Reading mutations in a minibinder against a pectinesterase inhibitor domain

The target, a pectinesterase inhibitor domain-containing protein from the IRL clade of legumes, has this sequence: MAVEKSTKAQNYLKNLVNKYPSSKALKECSTYSYDACVSNFKVSLAELDEDRESASYDAFVAGDEPNRCDSLLAGEKKVNDSSISSLNDEMKFLSHVAVLVIARLPQ

The starting design is a minibinder of 67 residues: HMTPEEKAQGIANLNDAVDELQGILEANRQKKAATSDEGVAQSAQNKMDIAEGYMAYLRAKIAELAS

In silico complex, binder last:
């Protein structure tokens, strides 16, 4: 669920880079930041059956990457596209809900 | 290696999570119904879809433990 949605979000941002080819921040968001976000969700999923605390932590830190993306774009000031901030907000929500769910799983 | 008591506690915890997600789903349903902004409505719909997906996952885990 989280891996699928974060991967779709990354693909959207990669396509959006074509619209803003001069934006280094958007390129970093779509690659580095969202690679880390997706990776954290993937590791969290792999940890669920073995170490629920580590799985919860990794799902929690996955939400930091969308925050970092927002900060990069704000600092660069080349891209003002509300679809990006909405997507980042959705990923933070996904992270929050994932942590909630993991906390309740049997160990 | 779960005892019956551990299974019952696990199911109770999962039901608690389902209940919490139902509240989140309903809050976003109300937000979507109350807004005329298409962007806000879509955001609320996306969060509803996420909540529903996790609820389905949790219900599958409940069924697995109960089997």
């Amino acid at each position: 669920m989280a891996v699928e949605k974060s991967t779709k979000a990354q693909n959207y941002l990669k396509n959006l880079v074509n619209k803003y080819p001069s934006s280094k921040a958007l390129k970093e968001c779509s690659t580095y930041s969202y690679d880390a976000c997706v990776s954290n969700f993937k590791v969290s999923l792999a940890e669920l059956d073995e170490d629920r605390e580590s799985a919860s932590y990794d799902a929690f830190v996955a939400g930091d990457e969308p925050n970092r993306c927002d900060s990069l774009l704000a600092g660069e000031k080349k891209v003002n596209d509300s679809s990006i901030s909405s997507l980042n907000d959705e990923m933070k929500f996904l992270s929050h809900v994932a942590v909630l769910v993991i906390a309740r799983l049997p160990q | 290696h779960m005892t019956p008591e551990e299974k019952a506690q696990g199911i109770a915890n999962l039901n608690d999570a389902v209940d919490e997600l139902q509240g989140i789903l309903e809050a976003n349903r109300q937000k979507k119904a109350a807004t005329s902004d298409e962007g806000v409505a879509q955001s609320a719909q996306n969060k509803m879809d996420i909540a529903e997906g996790y609820m389905a996952y949790l219900r599958a885990k409940i069924a697995e433990l109960a089997s």

The site is mostly helical. Its middle is a hydrophobic strip formed by target Phe93, Leu94, Val97, Ala98, Leu100 and Val101, with Met1 and Lys5 alongside. The target's acidic Asp89 and Glu90 lie at one end, and its Arg104, Leu105 and Pro106 at the other. The binder lays two helices over this surface.

All structures and outcomes here come from computation, and none has been measured in the laboratory. Each trial mutates the best binder so far, called the reference, and is judged against it.

What happens when the starting design takes Asn13Gln/Asp16Glu/Tyr54Phe/Tyr57Leu? On the binder's first helix, Asn13 rests against target Arg104, which Asp16 only grazes. On the second, Tyr54 covers target Met1, Leu94, Val97, Ala98 and Val101, and Tyr57 also meets Val101.

The combination is predicted to be neutral, so the reference stays. Gln13, Glu16 and Phe54 keep their predecessors' contacts, while Leu57 has no lasting partner. The contact at position 57 may be dispensable, although opposing effects could be cancelling.

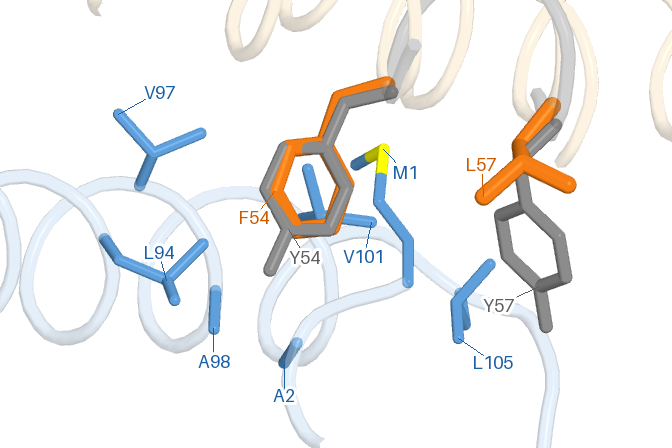
Tyr54Phe and Tyr57Leu are shown with old side chains in gray, new ones in orange and target residues, including Leu94, Val97 and Val101, in blue. These views use one predicted model apiece and draw its polar contacts as dashes; only those that persist from model to model count as bonds in the text.

How does Asn13Trp fare, putting a large ring system where a small amide touches target Arg104?

Predicted binding is weaker, and the mutation is dropped. The variant cannot be placed with confidence, so its contacts are unknown. Tryptophan may be too bulky for this edge of the site.

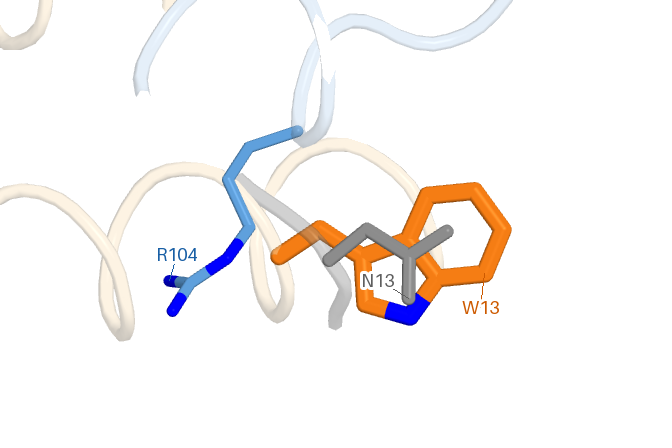
Asn13Trp is shown beside target Arg104.

What about Asn13Glu/Tyr54Phe/Tyr57Leu/Leu58Ser? Binder Asn13 touches target Arg104, Tyr54 sits on the hydrophobic strip, and Tyr57 and Leu58 both lean on target Val101.

This set is predicted to be beneficial, and all four mutations enter the reference. Glu13 and Phe54 keep the old partners, Leu57 loses steady contact, and Ser58 only brushes Val101. Binder Leu14 shifts from target Leu105 and Pro106 to Arg104, while binder Lys61 reaches Pro106. The helices may settle a little differently, but no single mutation can take the credit.

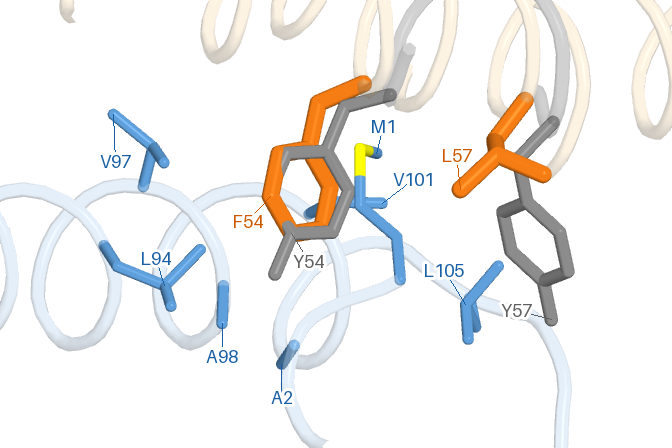
Tyr54Phe and Tyr57Leu appear with target Met1, Val97, Val101 and Leu105.

What does Ile50Glu do? This second-helix isoleucine has mixed surroundings, touching the target's charged Lys5 and Glu90 and its hydrophobic Phe93 and Leu94.

The mutation is predicted to be deleterious and is not kept. Glu50 retains those neighbors and forms a salt bridge with Lys5, but it also sits near the like charge of Glu90. That repulsion, with the cost of burying a carboxylate against hydrophobic residues, probably outweighs the new pairing.

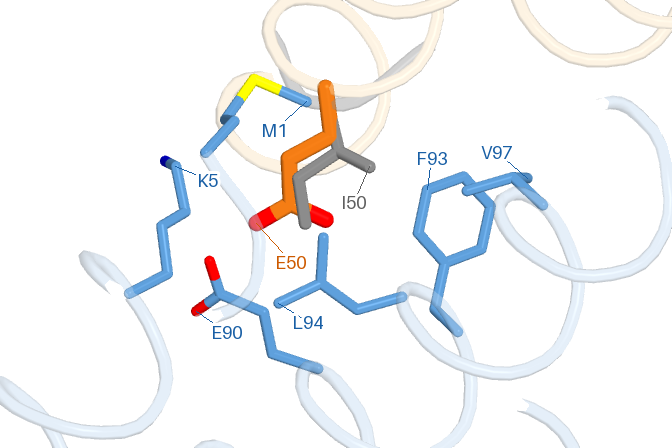
Ile50Glu is drawn among target Lys5, Glu90, Phe93 and Leu94.

What follows from Met2Trp/Asn46Tyr/Ile50Trp/Ala51Met? Binder Met2, in a loop, touches target Pro106. On the second helix, Asn46 hydrogen-bonds to target Glu90, Ile50 meets target Lys5, Glu90, Phe93 and Leu94, and Ala51 has no regular partner.

Predicted binding is far weaker, and the reference stands. No reliable arrangement of the complex emerges. All four side chains grow, so crowding is plausible, though the blame cannot be divided among them.

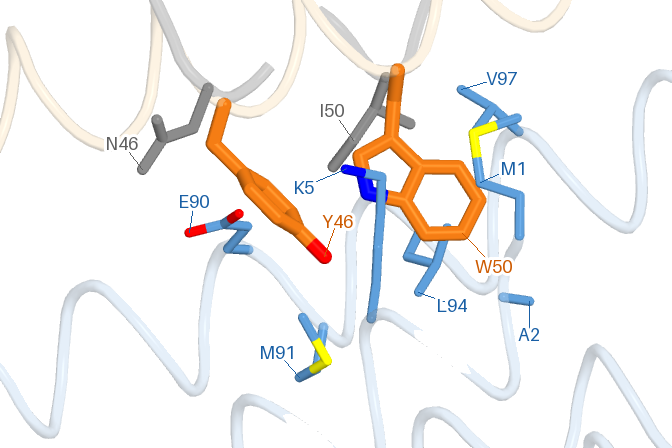
Ile50Trp and Asn46Tyr are laid onto the reference pose, near target Lys5, Glu90 and Leu94.

Does Glu13Asn matter, restoring the starting residue where the binder's glutamate lies against target Arg104?

It is predicted to be neutral, so Glu13 remains. Asparagine touches the same arginine, which suggests that a negative charge adds little here, even beside a positive one.

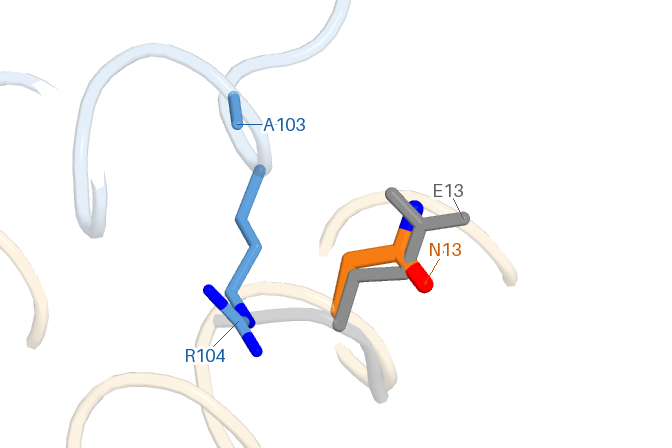
Glu13Asn is shown with target Ala103 and Arg104.

And Leu57Tyr, which brings back the starting ring where the binder's leucine makes no steady contact?

Predicted binding is about the same, and Leu57 stays. Tyr57 reaches target Val101 and Leu105, while binder Lys61 loses target Pro106. These changes may offset each other, or both may count for little.

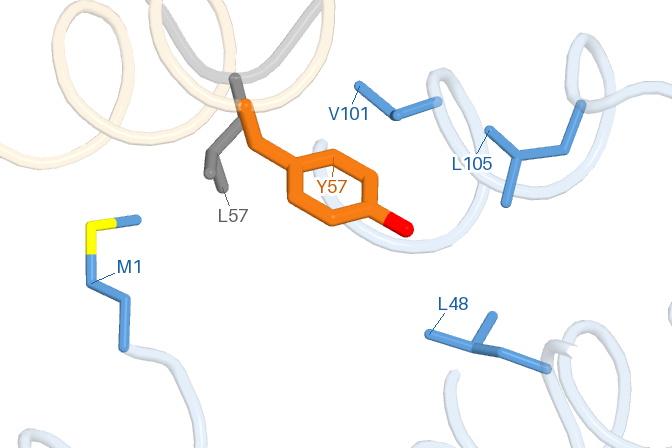
Leu57Tyr appears with target Val101 and Leu105.

What is the effect of Phe54Leu, which exchanges one hydrophobic side chain for another? The binder's ring spans target Met1, Leu94, Val97, Ala98 and Val101.

The change is predicted to be strongly deleterious and is discarded. The variant has no trustworthy pose to inspect. A reasonable inference is that leucine, smaller and lacking a flat face, cannot cover the patch as an aromatic ring does.

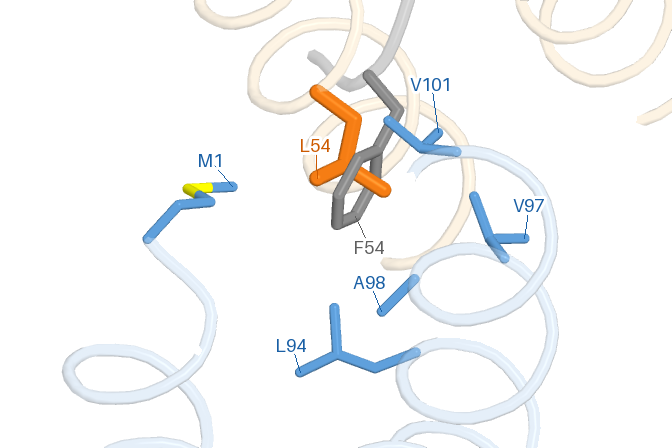
Phe54Leu is drawn with target Met1, Leu94, Val97, Ala98 and Val101.

How does the first helix respond to Leu14Ala/Asp16Glu/Glu20Pro/Ile24Leu? Binder Leu14 touches target Arg104 and Asp16 skims it. Glu20 forms a salt bridge with that arginine and rests on target Leu100, while Ile24 meets target Phe93.

Predicted binding is much weaker, and none of these is kept. The binder's placement becomes uncertain. Proline is a natural suspect, since it disrupts helices and cannot make the salt bridge, but this trial does not isolate it.

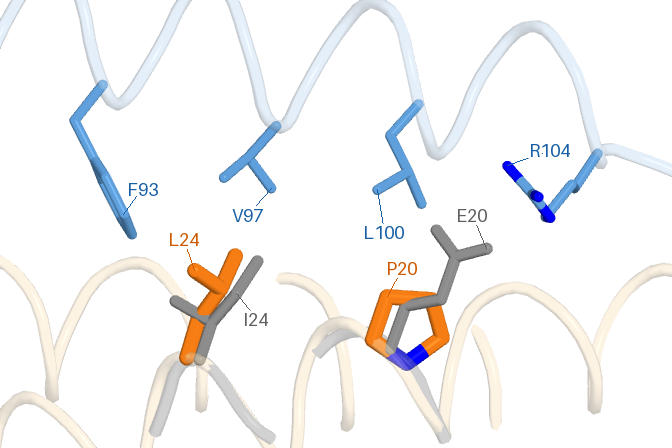
Ile24Leu and Glu20Pro are shown with target Phe93, Val97, Leu100 and Arg104.

What if Ala17Glu places an acid on the first helix, where the binder's alanine touches target Arg104?

This is predicted to be highly deleterious, so Ala17 stays. No dependable contacts can be read from the model. The position probably has room only for a small side chain, and a nearby opposite charge would not relieve that crowding.

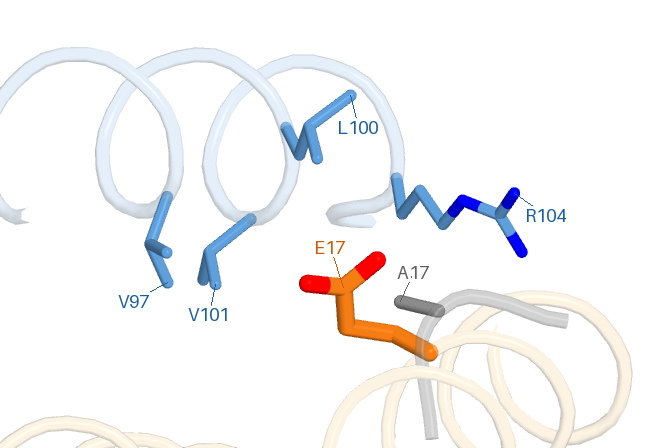
Ala17Glu appears with target Val97, Leu100, Val101 and Arg104.

What comes of Glu13Tyr/Asp16Trp/Glu20Trp/Lys47Met? Binder Glu13 touches target Arg104, Asp16 grazes it, and Glu20 pairs with its charge while meeting target Leu100. On the second helix, Lys47 forms a salt bridge with target Asp89 and lies against target Phe93.

The variant is set aside, with far weaker predicted binding and no well-defined pose. Losing both salt bridges could explain this, as could adding three bulky rings.

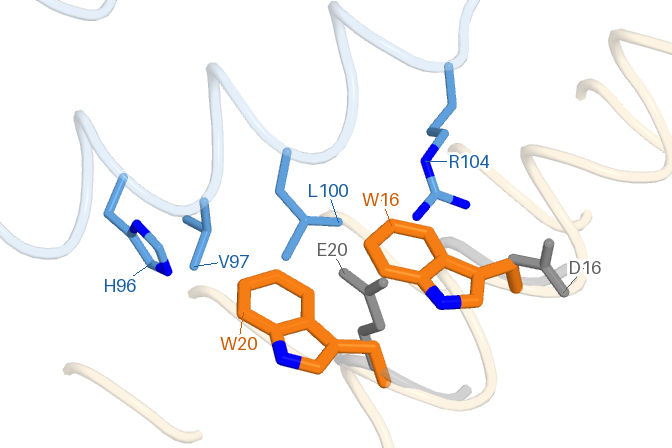
Glu20Trp and Asp16Trp are laid onto the reference pose, with target His96, Leu100 and Arg104.

How does Lys47Phe do alone, replacing the lysine that pairs with target Asp89 and rests on target Phe93?

Predicted binding is much weaker, and Lys47 is retained. The ring contacts target Asp89, Glu90 and Phe93, but the salt bridge is gone and binder Ile50 no longer touches Glu90. This acidic end of the site appears to need a positive partner more than extra hydrophobic surface.

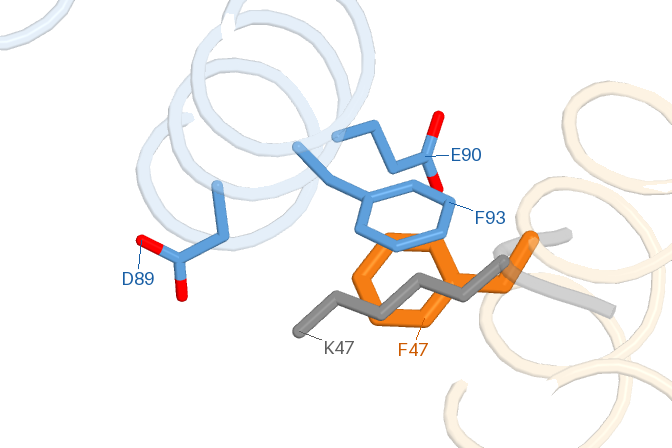
Lys47Phe is drawn with target Asp89, Glu90 and Phe93.

Does Phe54Tyr make a difference? It returns a hydroxyl to the binder ring that covers target Met1, Leu94, Val97, Ala98 and Val101.

The mutation is predicted to be beneficial and joins the reference. Tyr54 touches the same residues, and binder Ile50 loses target Glu90, so the contacts do not explain the gain. The result does suggest that Phe54 was a passenger in the set that brought it in. Of that set, only Leu58Ser has not been reversed, which makes it a candidate for the earlier gain without proving it.

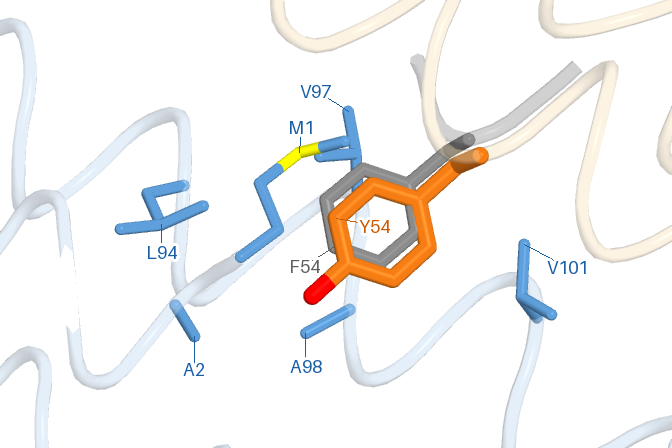
Phe54Tyr is shown with target Met1, Leu94, Val97, Ala98 and Val101.

What does Ile24Met bring to the first helix, where the isoleucine touches only target Phe93?

Predicted binding is stronger, and Met24 is carried forward. It meets target His96 and Val97 as well as Phe93, and binder Ser43 gains a hydrogen bond to target Glu90. The added reach need not be the cause: methionine also lacks isoleucine's branch next to the backbone, and may simply fit this helical position more easily.

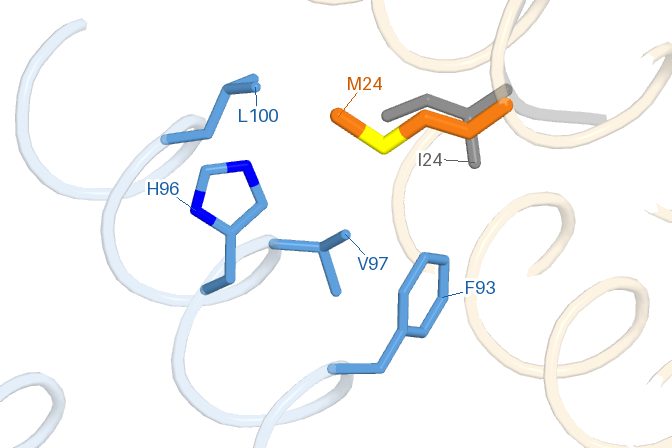
Ile24Met appears with target Phe93, His96, Val97 and Leu100.

What happens when Glu13Asp shortens the acid? In the current reference, binder Glu13 lies against target Arg104 and shares a backbone hydrogen bond with it.

The change is predicted to be neutral, leaving Glu13 in place. Aspartate preserves both interactions, so the exact length of a modest polar side chain seems unimportant here.

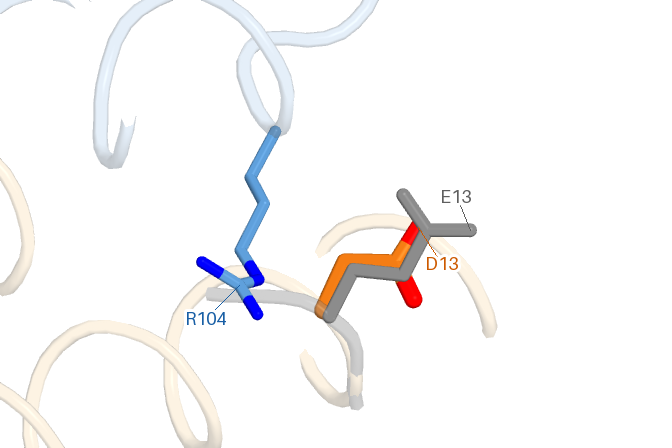
Glu13Asp is drawn beside target Arg104.

How does Met24Leu compare, given that the binder's methionine touches target Phe93, His96 and Val97?

Predicted binding is essentially unchanged, and the reference keeps Met24. Leucine touches only Phe93, as isoleucine does, yet it matches methionine. This points to side-chain shape near the backbone as a likelier reason for methionine's advantage over isoleucine than its extra contacts.

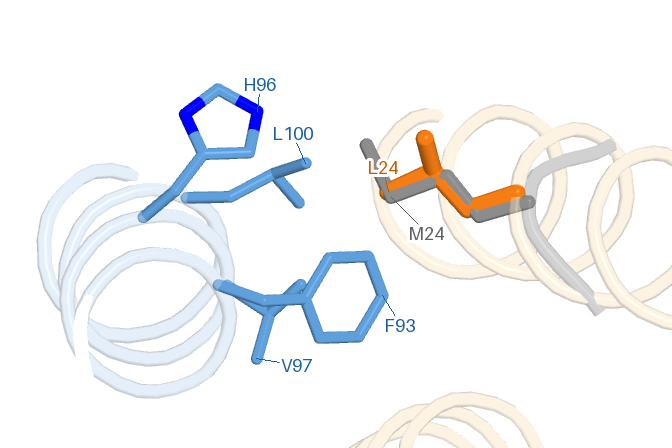
Met24Leu is shown with target Phe93, His96, Val97 and Leu100.

The best design overall carries Asn13Glu/Ile24Met/Tyr57Leu/Leu58Ser, with a confidently modelled interface and far stronger predicted binding than the start. Its sequence is: HMTPEEKAQGIAELNDAVDELQGMLEANRQKKAATSDEGVAQSAQNKMDIAEGYMALSRAKIAELAS

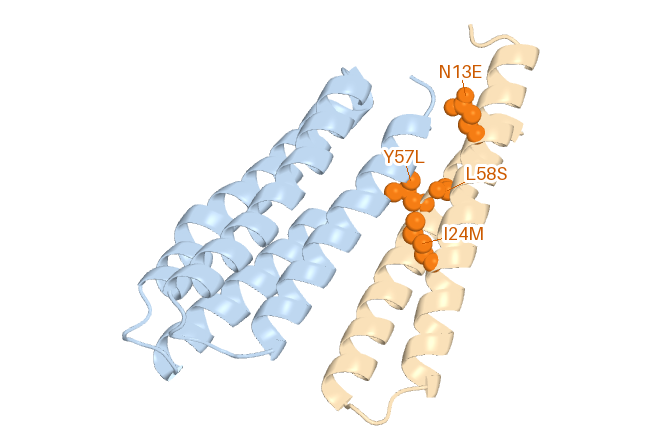
The whole final complex has the target in pale blue and the binder in pale orange, with side chains that differ from the start as orange spheres.

Against this target, the predictions favor a hydrophobic center flanked by salt bridges. In the center, they call for an aromatic ring at binder position 54, preferably tyrosine, over target Met1, Leu94, Val97, Ala98 and Val101. They also favor isoleucine at 50 against target Phe93 and Leu94, and methionine or leucine at 24 beside Phe93. On the flanks, binder Lys47 pairs with target Asp89 and binder Glu20 with target Arg104, though Glu20 is only ever changed along with other residues. Binder Ser43 and Asn46 add modelled hydrogen bonds to target Glu90.

There is more freedom at binder position 13, which accepts glutamate, aspartate or asparagine, and at 57, which accepts leucine or tyrosine. Serine at 58 belongs to the favored design, but its own contribution is untested. The predictions argue against tryptophan at 13, glutamate in place of Ala17 or Ile50, phenylalanine at 47 and leucine at 54. Less directly, they also discourage proline within the first helix and several bulky substitutions at once.